Engineer: The target is holo-[acyl-carrier-protein] synthase from Treponema: MVLGIGVDIVKVQRFNSWIQNRKLVERFFSAEEVKILDSKVGVAQSLAARFAAKEAFGKALGTGIRNFELKEVEVKKDSLGKPFLQVSGAAKKLCETVGVEKIHLSISHEKEYAVAFIVLETA

The starting design is a 67-residue minibinder: MPEELRQGLEGLAAEYRDNSAMWELVKWFITGNDDHFDAAMRTITTDDLLTVVERVHAVTMDWKARQ

Modelled complex:
């Protein structure tokens, strides 16, 4: 059963200045995600895509970005490079309270925009 | 933080005196005190958040250009 869906679109250029501010990135992204700053290309695109995923997650729960920290919603990649979400802290507790069993993530991005789509599923 | 940069950021904070969430986020950039960050994040919109980041960056770059 689908508990919620969320979509978010982010303009990549809104993250151009974040590349130079590790402390800012550390407040919104997990320690693993911060390693994106070490990449040579596509850093702003990657940050925008992950930010869109975190926002879409909040929309799917119906809370927006309230009641959890965005870095608690980590975008990870599996062995095939496919993105998925891992939640911790307050975000994880909210999922348990609502009865979320599966989180589906799809990300699309290009030069100007990143789009993230979330589906929350129960039993 | 260099004093001239701090003064520039205090000027930016003053521009947001009527928007407490944006004011708090600028104060977080000035002080590093997470109480300001937490206060901002309770009510800030995404657009205002991204706007503050862009404005802080612009103030910082303007200060750097004068060095």
């Amino acid at each position: 059963m689908v508990l919620g869906i969320g979509v978010d679109i982010v303009k990549v250029q809104r993250f151009n200045s974040w590349i130079q501010n590790r402390k800012l990135v550390e407040r919104f992204f997990s320690a693993e995600e911060v390693k994106i700053l070490d990449s040579k290309v596509g850093v702003a695109q990657s940050l925008a895509a992950r930010f869109a995923a975190k926002e879409a997650f909040g929309k799917a729960l119906g809370t927006g970005i309230r009641n959890f920290e965005l870095k608690e919603v980590e975008v990870k990649k599996d062995s095939l490079g496919k993105p998925f979400l891992q939640v911790s802290g307050a975000a994880k507790k909210l999922c348990e309270t609502v009865g979320v069993e599966k989180i589906h993530l799809s990300i699309s991005h290009e030069k100007e925009y990143a789009v993230a789509f979330i589906v929350l599923e129960t039993a | 933080m260099p004093e001239e940069l701090r003064q520039g950021l205090e000027g930016l904070a003053a521009e947001y005196r009527d928007n407490s969430a944006m004011w708090e986020l600028v104060k977080w950039f000035i002080t590093g005190n997470d109480d300001h960050f937490d206060a901002a994040m309770r009510t800030i919109t995404t657009d205002d958040l991204l706007t503050v980041v862009e404005r802080v960056h612009a103030v910082t770059m303007d200060w750097k250009a004068r060095q």

How does it sit?

Analyst: All structures and binding outcomes here are computed predictions, not measurements. Binder helix 2 rests W28 and F29 against target L24. Helix 3 sets F37 and M41 against target F28, while D34 and D38 form salt bridges with target R27. Helix 4 runs along target R14, F15, W18, F51 and E55.

Engineer: Binder L49 touches target F28, and V53 touches target W18 and L24. Does L49->Y + V53->P leave affinity intact?

Analyst: Yes, predicted affinity is about the same, and the working design stays. Y49 adds target F51, I65 and a hydrogen bond to E55, but binder T46 loses its contacts with F51 and E55, so the changes may cancel.

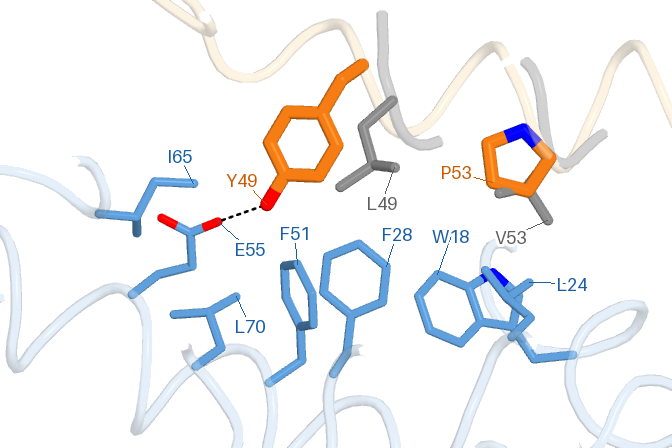
L49->Y + V53->P, with old side chains gray, new ones orange, and target residues including W18, F28, F51 and E55 blue. Throughout, dashed lines are the polar contacts of just the one model drawn; the text counts only contacts that most of the models share.

Engineer: T46 hydrogen-bonds to target E55, and E54 pairs with target R14. How does T46->I + E54->R change affinity?

Analyst: It probably lowers it greatly, with no reliable placement of the binder. Isoleucine lacks the hydroxyl, and arginine may repel R14.

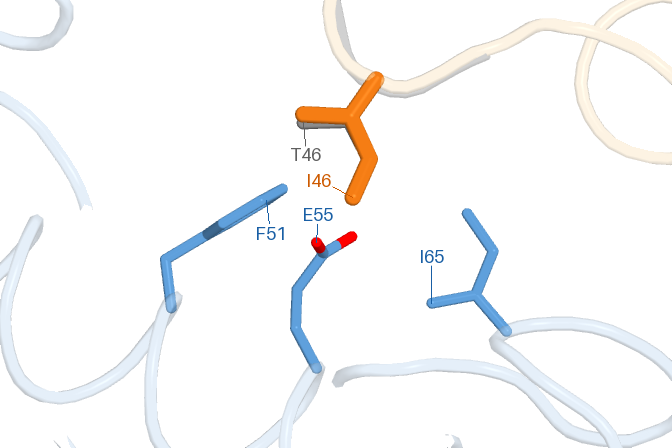
T46->I overlaid on the earlier pose, near target F51, E55 and I65.

Engineer: T46 also touches target F51, while M61 grazes target Q20. Does binding survive T46->K + M61->E intact?

Analyst: No, predicted binding weakens sharply and the pose becomes uncertain. Lysine could pair with target E55 but may be too long here.

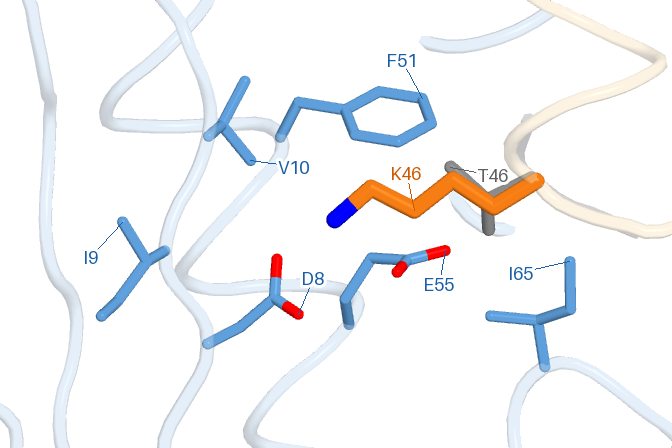
T46->K overlaid on the earlier pose, near target D8, F51 and E55.

Engineer: F37 lies against target R27 and F28, and L50 against target R14, F15 and W18. Does F37->Y + L50->S preserve affinity?

Analyst: No, predicted affinity drops steeply, with no dependable pose. Serine probably leaves an aromatic patch uncovered, though tyrosine's hydroxyl may also interfere.

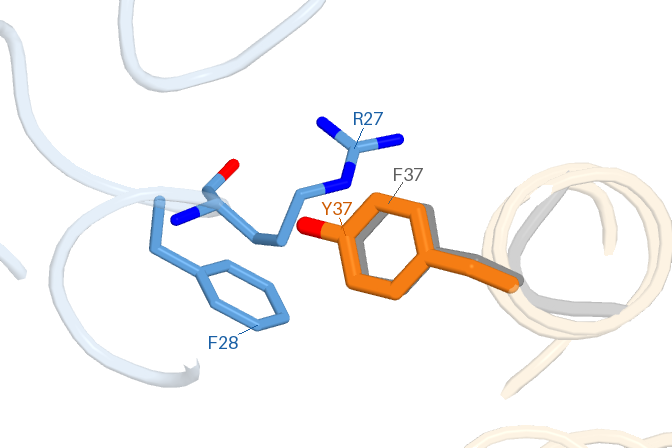
F37->Y overlaid on the earlier pose, beside target R27 and F28.

Engineer: M22 has no lasting target contact, and T51 hydrogen-bonds to target R14. How does M22->Q + T51->N change affinity?

Analyst: It probably raises it, and both substitutions enter the working design. N51 keeps that bond and Q22 finds no steady partner, so the contacts don't explain the gain.

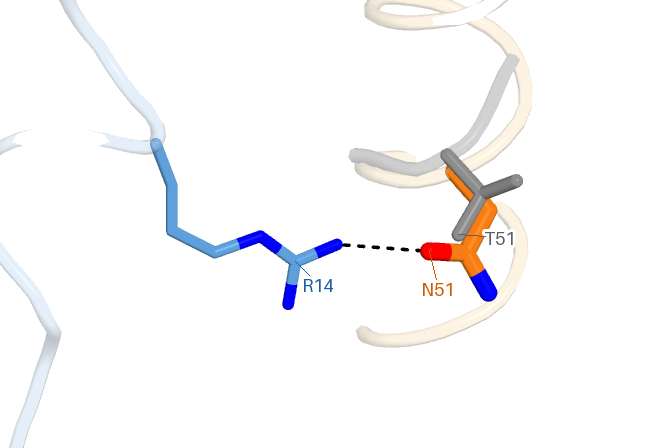
T51->N beside target R14.

Engineer: F29 now brushes target N21 and L24, and V53 touches target W18 and L24. Does binding survive F29->W + V53->P intact?

Analyst: No, it is predicted to weaken, although W29 sits more firmly against N21 and L24 and P53 keeps valine's partners. Proline may strain helix 4, but it was tolerated alongside L49->Y, so the cause is unclear.

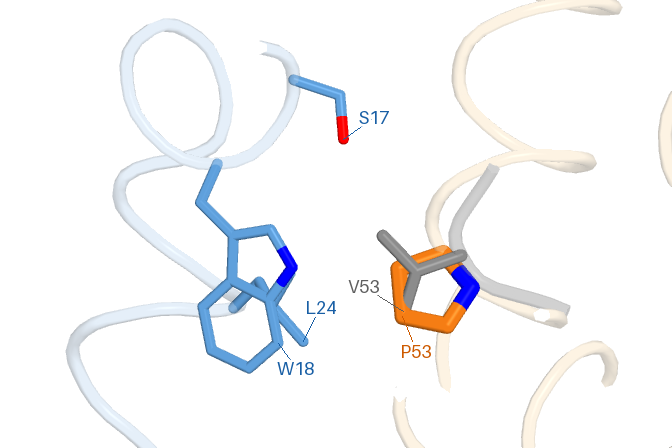
V53->P near target S17, W18 and L24.

Engineer: F29 has those light contacts, and D34 pairs with target R27. Does F29->R + D34->R leave affinity intact?

Analyst: No, modelled affinity falls greatly and the placement is unreliable. Replacing a salt bridge with like charges is a plausible cause, though R29 may contribute.

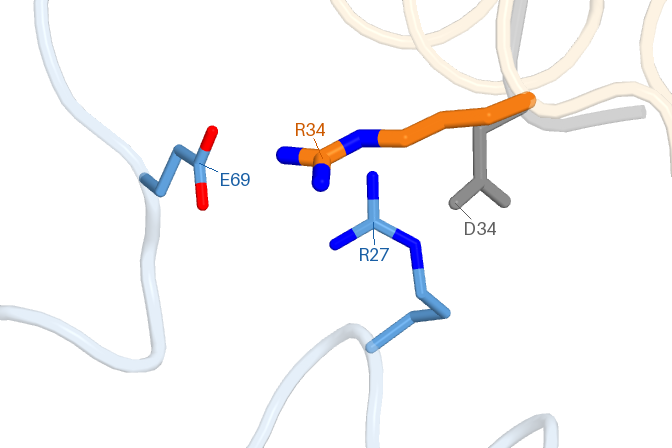
D34->R overlaid on the earlier pose, near target R27 and E69.

Engineer: F37 covers target R27 and F28, and E54 pairs with target R14. How does F37->L + E54->W change affinity?

Analyst: It probably lowers it severely, leaving no trustworthy pose. An aromatic contact and a charge pair disappear together, and either could matter.

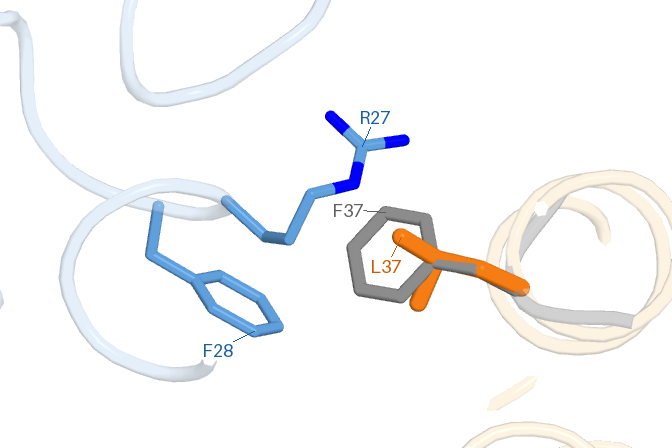
F37->L overlaid on the earlier pose, beside target R27 and F28.

Engineer: R42 has a backbone hydrogen bond with target R66, and E54 has its salt bridge. Does binding survive R42->Y + E54->A intact?

Analyst: No, predicted binding weakens. The binder still docks, but Y42 only skims R66 and A54 has no steady partner. Both losses may contribute.

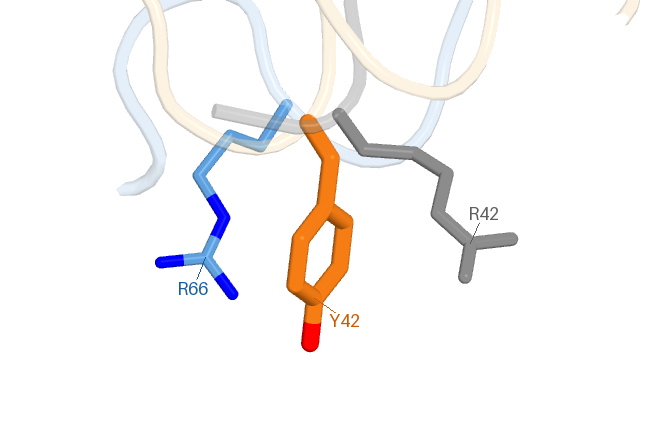
R42->Y beside target R66.

Engineer: Loop residue N33 has no steady target contact, while V53 meets target W18 and L24. Does N33->D + V53->P leave affinity intact?

Analyst: Yes, predicted affinity holds, though neither substitution is kept. D33 stays unengaged, and P53 retains L24 but loses W18. Gains elsewhere, including binder L50 reaching target F51, may compensate.

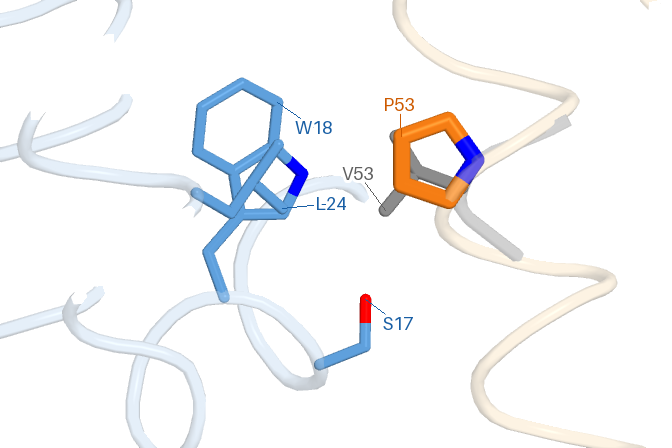
V53->P beside target S17, W18 and L24.

Engineer: L50 covers target R14, F15 and W18, and N51 hydrogen-bonds to R14. How does L50->E + N51->Y change affinity?

Analyst: It probably lowers it sharply, and the pose is unresolved. Burying a charge against aromatic rings is likely costly, and the hydrogen bond may go too.

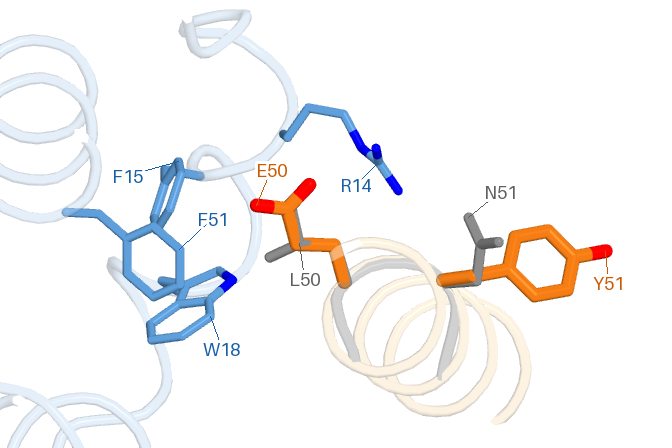
L50->E + N51->Y overlaid on the earlier pose, near target R14, F15, W18 and F51.

Engineer: M41 touches target F28, and L50 covers that aromatic patch. Does binding survive M41->F + L50->V intact?

Analyst: No, computed binding is far weaker, with uncertain placement. Both residues stay hydrophobic, which suggests shape matters: phenylalanine may crowd, and valine may fall short.

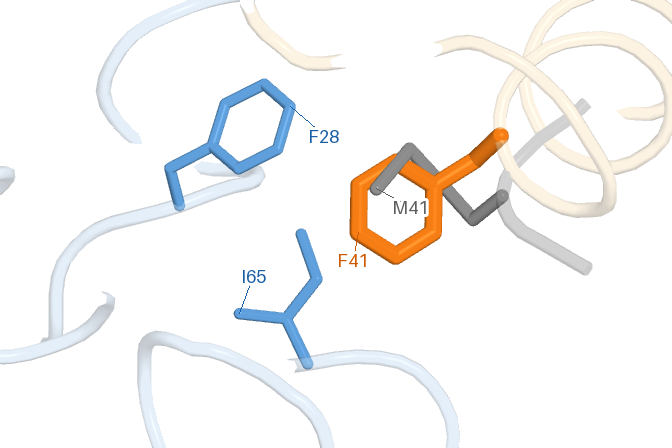
M41->F near target F28 and I65.

Engineer: R42 has its backbone bond with target R66, and H57 rests on target S17. Does R42->E + H57->L preserve affinity?

Analyst: No, predicted affinity drops greatly, without a reliable pose. Leucine may suit that polar edge poorly, but a backbone bond need not depend on the side chain, so the contacts explain little.

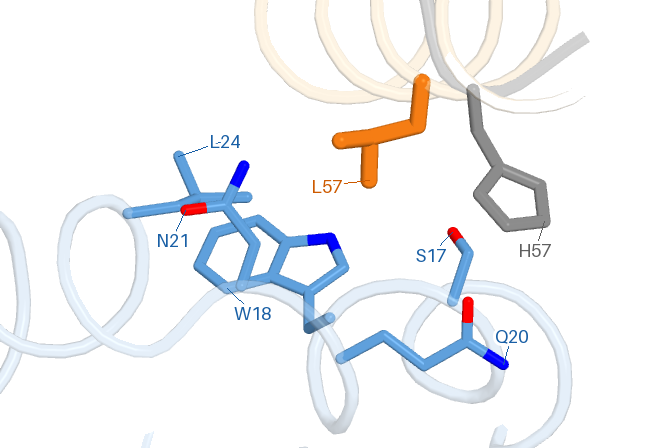
H57->L near target S17, W18, Q20 and N21.

Engineer: Loop residue I44 grazes target I65 and R66, and E54 pairs with target R14. How does I44->L + E54->F change affinity?

Analyst: It probably lowers it steeply, and no clear pose emerges. The variant with A54 still docked without the salt bridge, so phenylalanine's bulk or an altered loop may add to the cost.

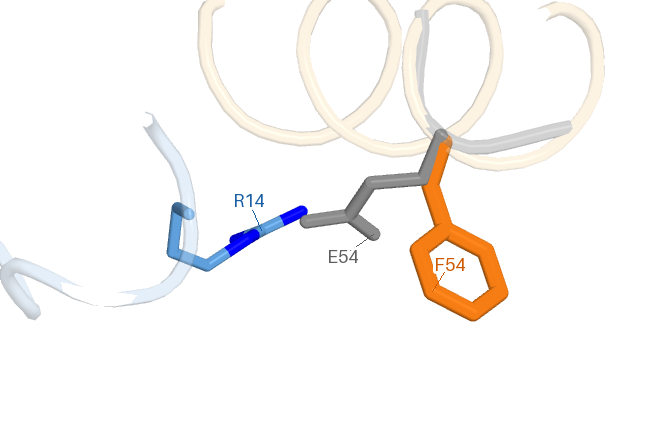
E54->F overlaid on the earlier pose, beside target R14.

Engineer: D47 and E54 both form salt bridges with target R14. Does binding survive D47->S + E54->L intact?

Analyst: No, it is predicted to weaken greatly, with no settled placement. Removing both acids probably leaves R14 without a countercharge.

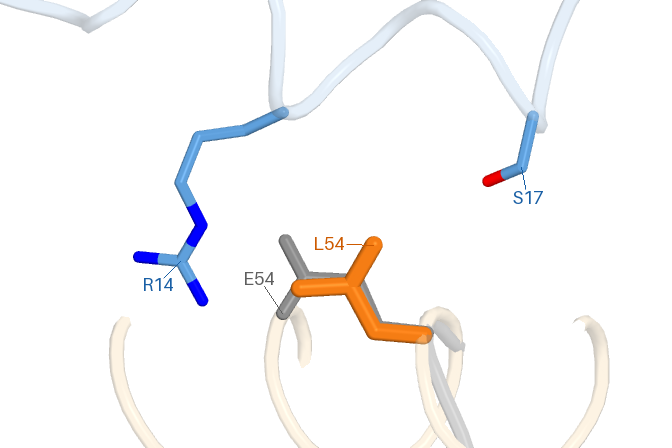
E54->L overlaid on the earlier pose, near target R14 and S17.

Engineer: D34 pairs with target R27, and D47 with target R14. Does D34->P + D47->S leave affinity intact?

Analyst: No, expected affinity is far lower and the pose doubtful. Each arginine loses an acidic partner, which may explain it, and proline could also disturb helix 3.

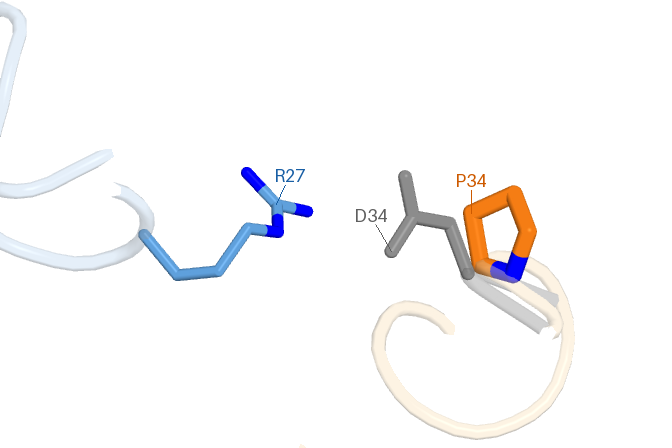
D34->P overlaid on the earlier pose, beside target R27.

Engineer: F37 meets target R27 and F28, and E54 meets target R14. How does F37->N + E54->D change affinity?

Analyst: It probably lowers it greatly, with no convincing pose. Asparagine gives up the ring's broad surface, while aspartate keeps the charge but may not reach.

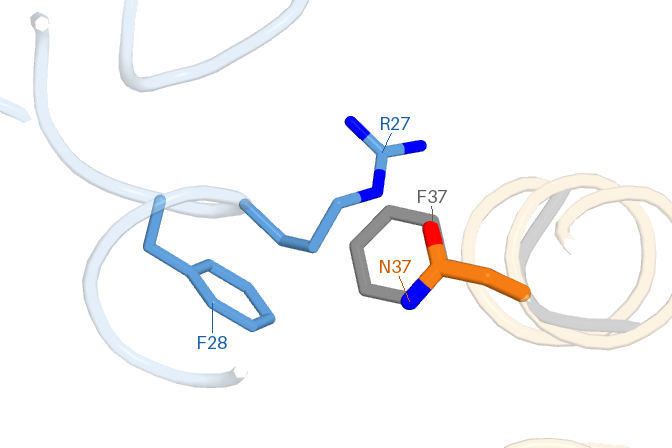
F37->N overlaid on the earlier pose, beside target R27 and F28.

Engineer: D47 pairs with target R14, and L50 touches target R14, F15 and W18. Does binding survive D47->E + L50->Y intact?

Analyst: Yes, and predicted binding improves, so both join the working design. E47 keeps the salt bridge, while Y50 keeps leucine's partners and adds target F51, which binder T46 releases. Binder L49 also gains target W18, and I44 a backbone bond with target R66. Tyrosine plausibly fills the aromatic patch better, but neither substitution can be credited alone.

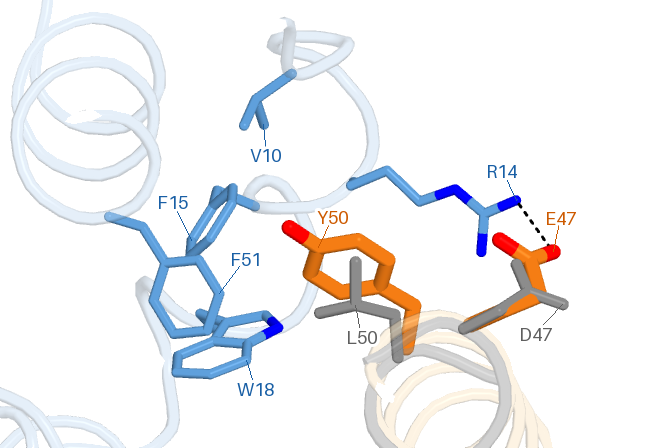
D47->E + L50->Y among target V10, R14, F15, W18 and F51.

Engineer: Which design is best overall?

Analyst: The one carrying M22->Q + D47->E + L50->Y + T51->N, with a confidently modelled interface and far better predicted binding than the start: MPEELRQGLEGLAAEYRDNSAQWELVKWFITGNDDHFDAAMRTITTEDLYNVVERVHAVTMDWKARQ

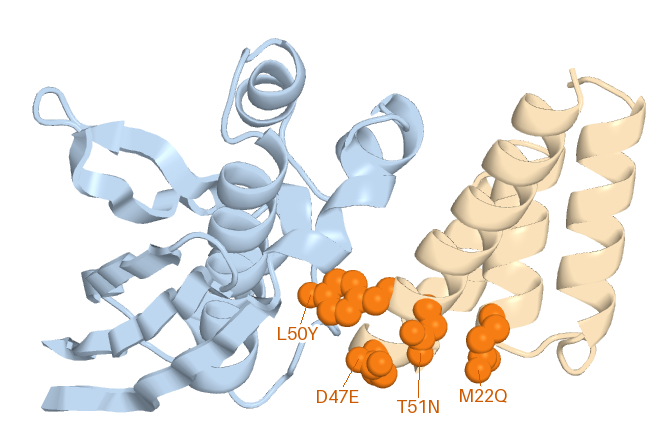
The final complex, with the target pale blue, the binder pale orange and side chains changed from the start as orange spheres.

Engineer: What does this target want from a binder?

Analyst: The predictions favor a hydrophobic center flanked by acids, though paired substitutions make each position's role an inference. On the binder, that means a large residue such as tyrosine at 50 against target F15, W18 and F51, with F37, M41 and L49 around target F28. Acids at binder 34 and 38 meet target R27, while glutamates at 47 and 54, with N51, meet target R14. A small hydroxyl-bearing residue at binder 46 suits target E55, and positions 42 to 44 make backbone bonds with target R66.

The predictions argue against removing or reversing those acids, putting small or charged residues at 50, and replacing F37 or T46. Proline at 53 is sometimes tolerated but appears in no improved variant, and extra contacts alone do not ensure stronger predicted binding.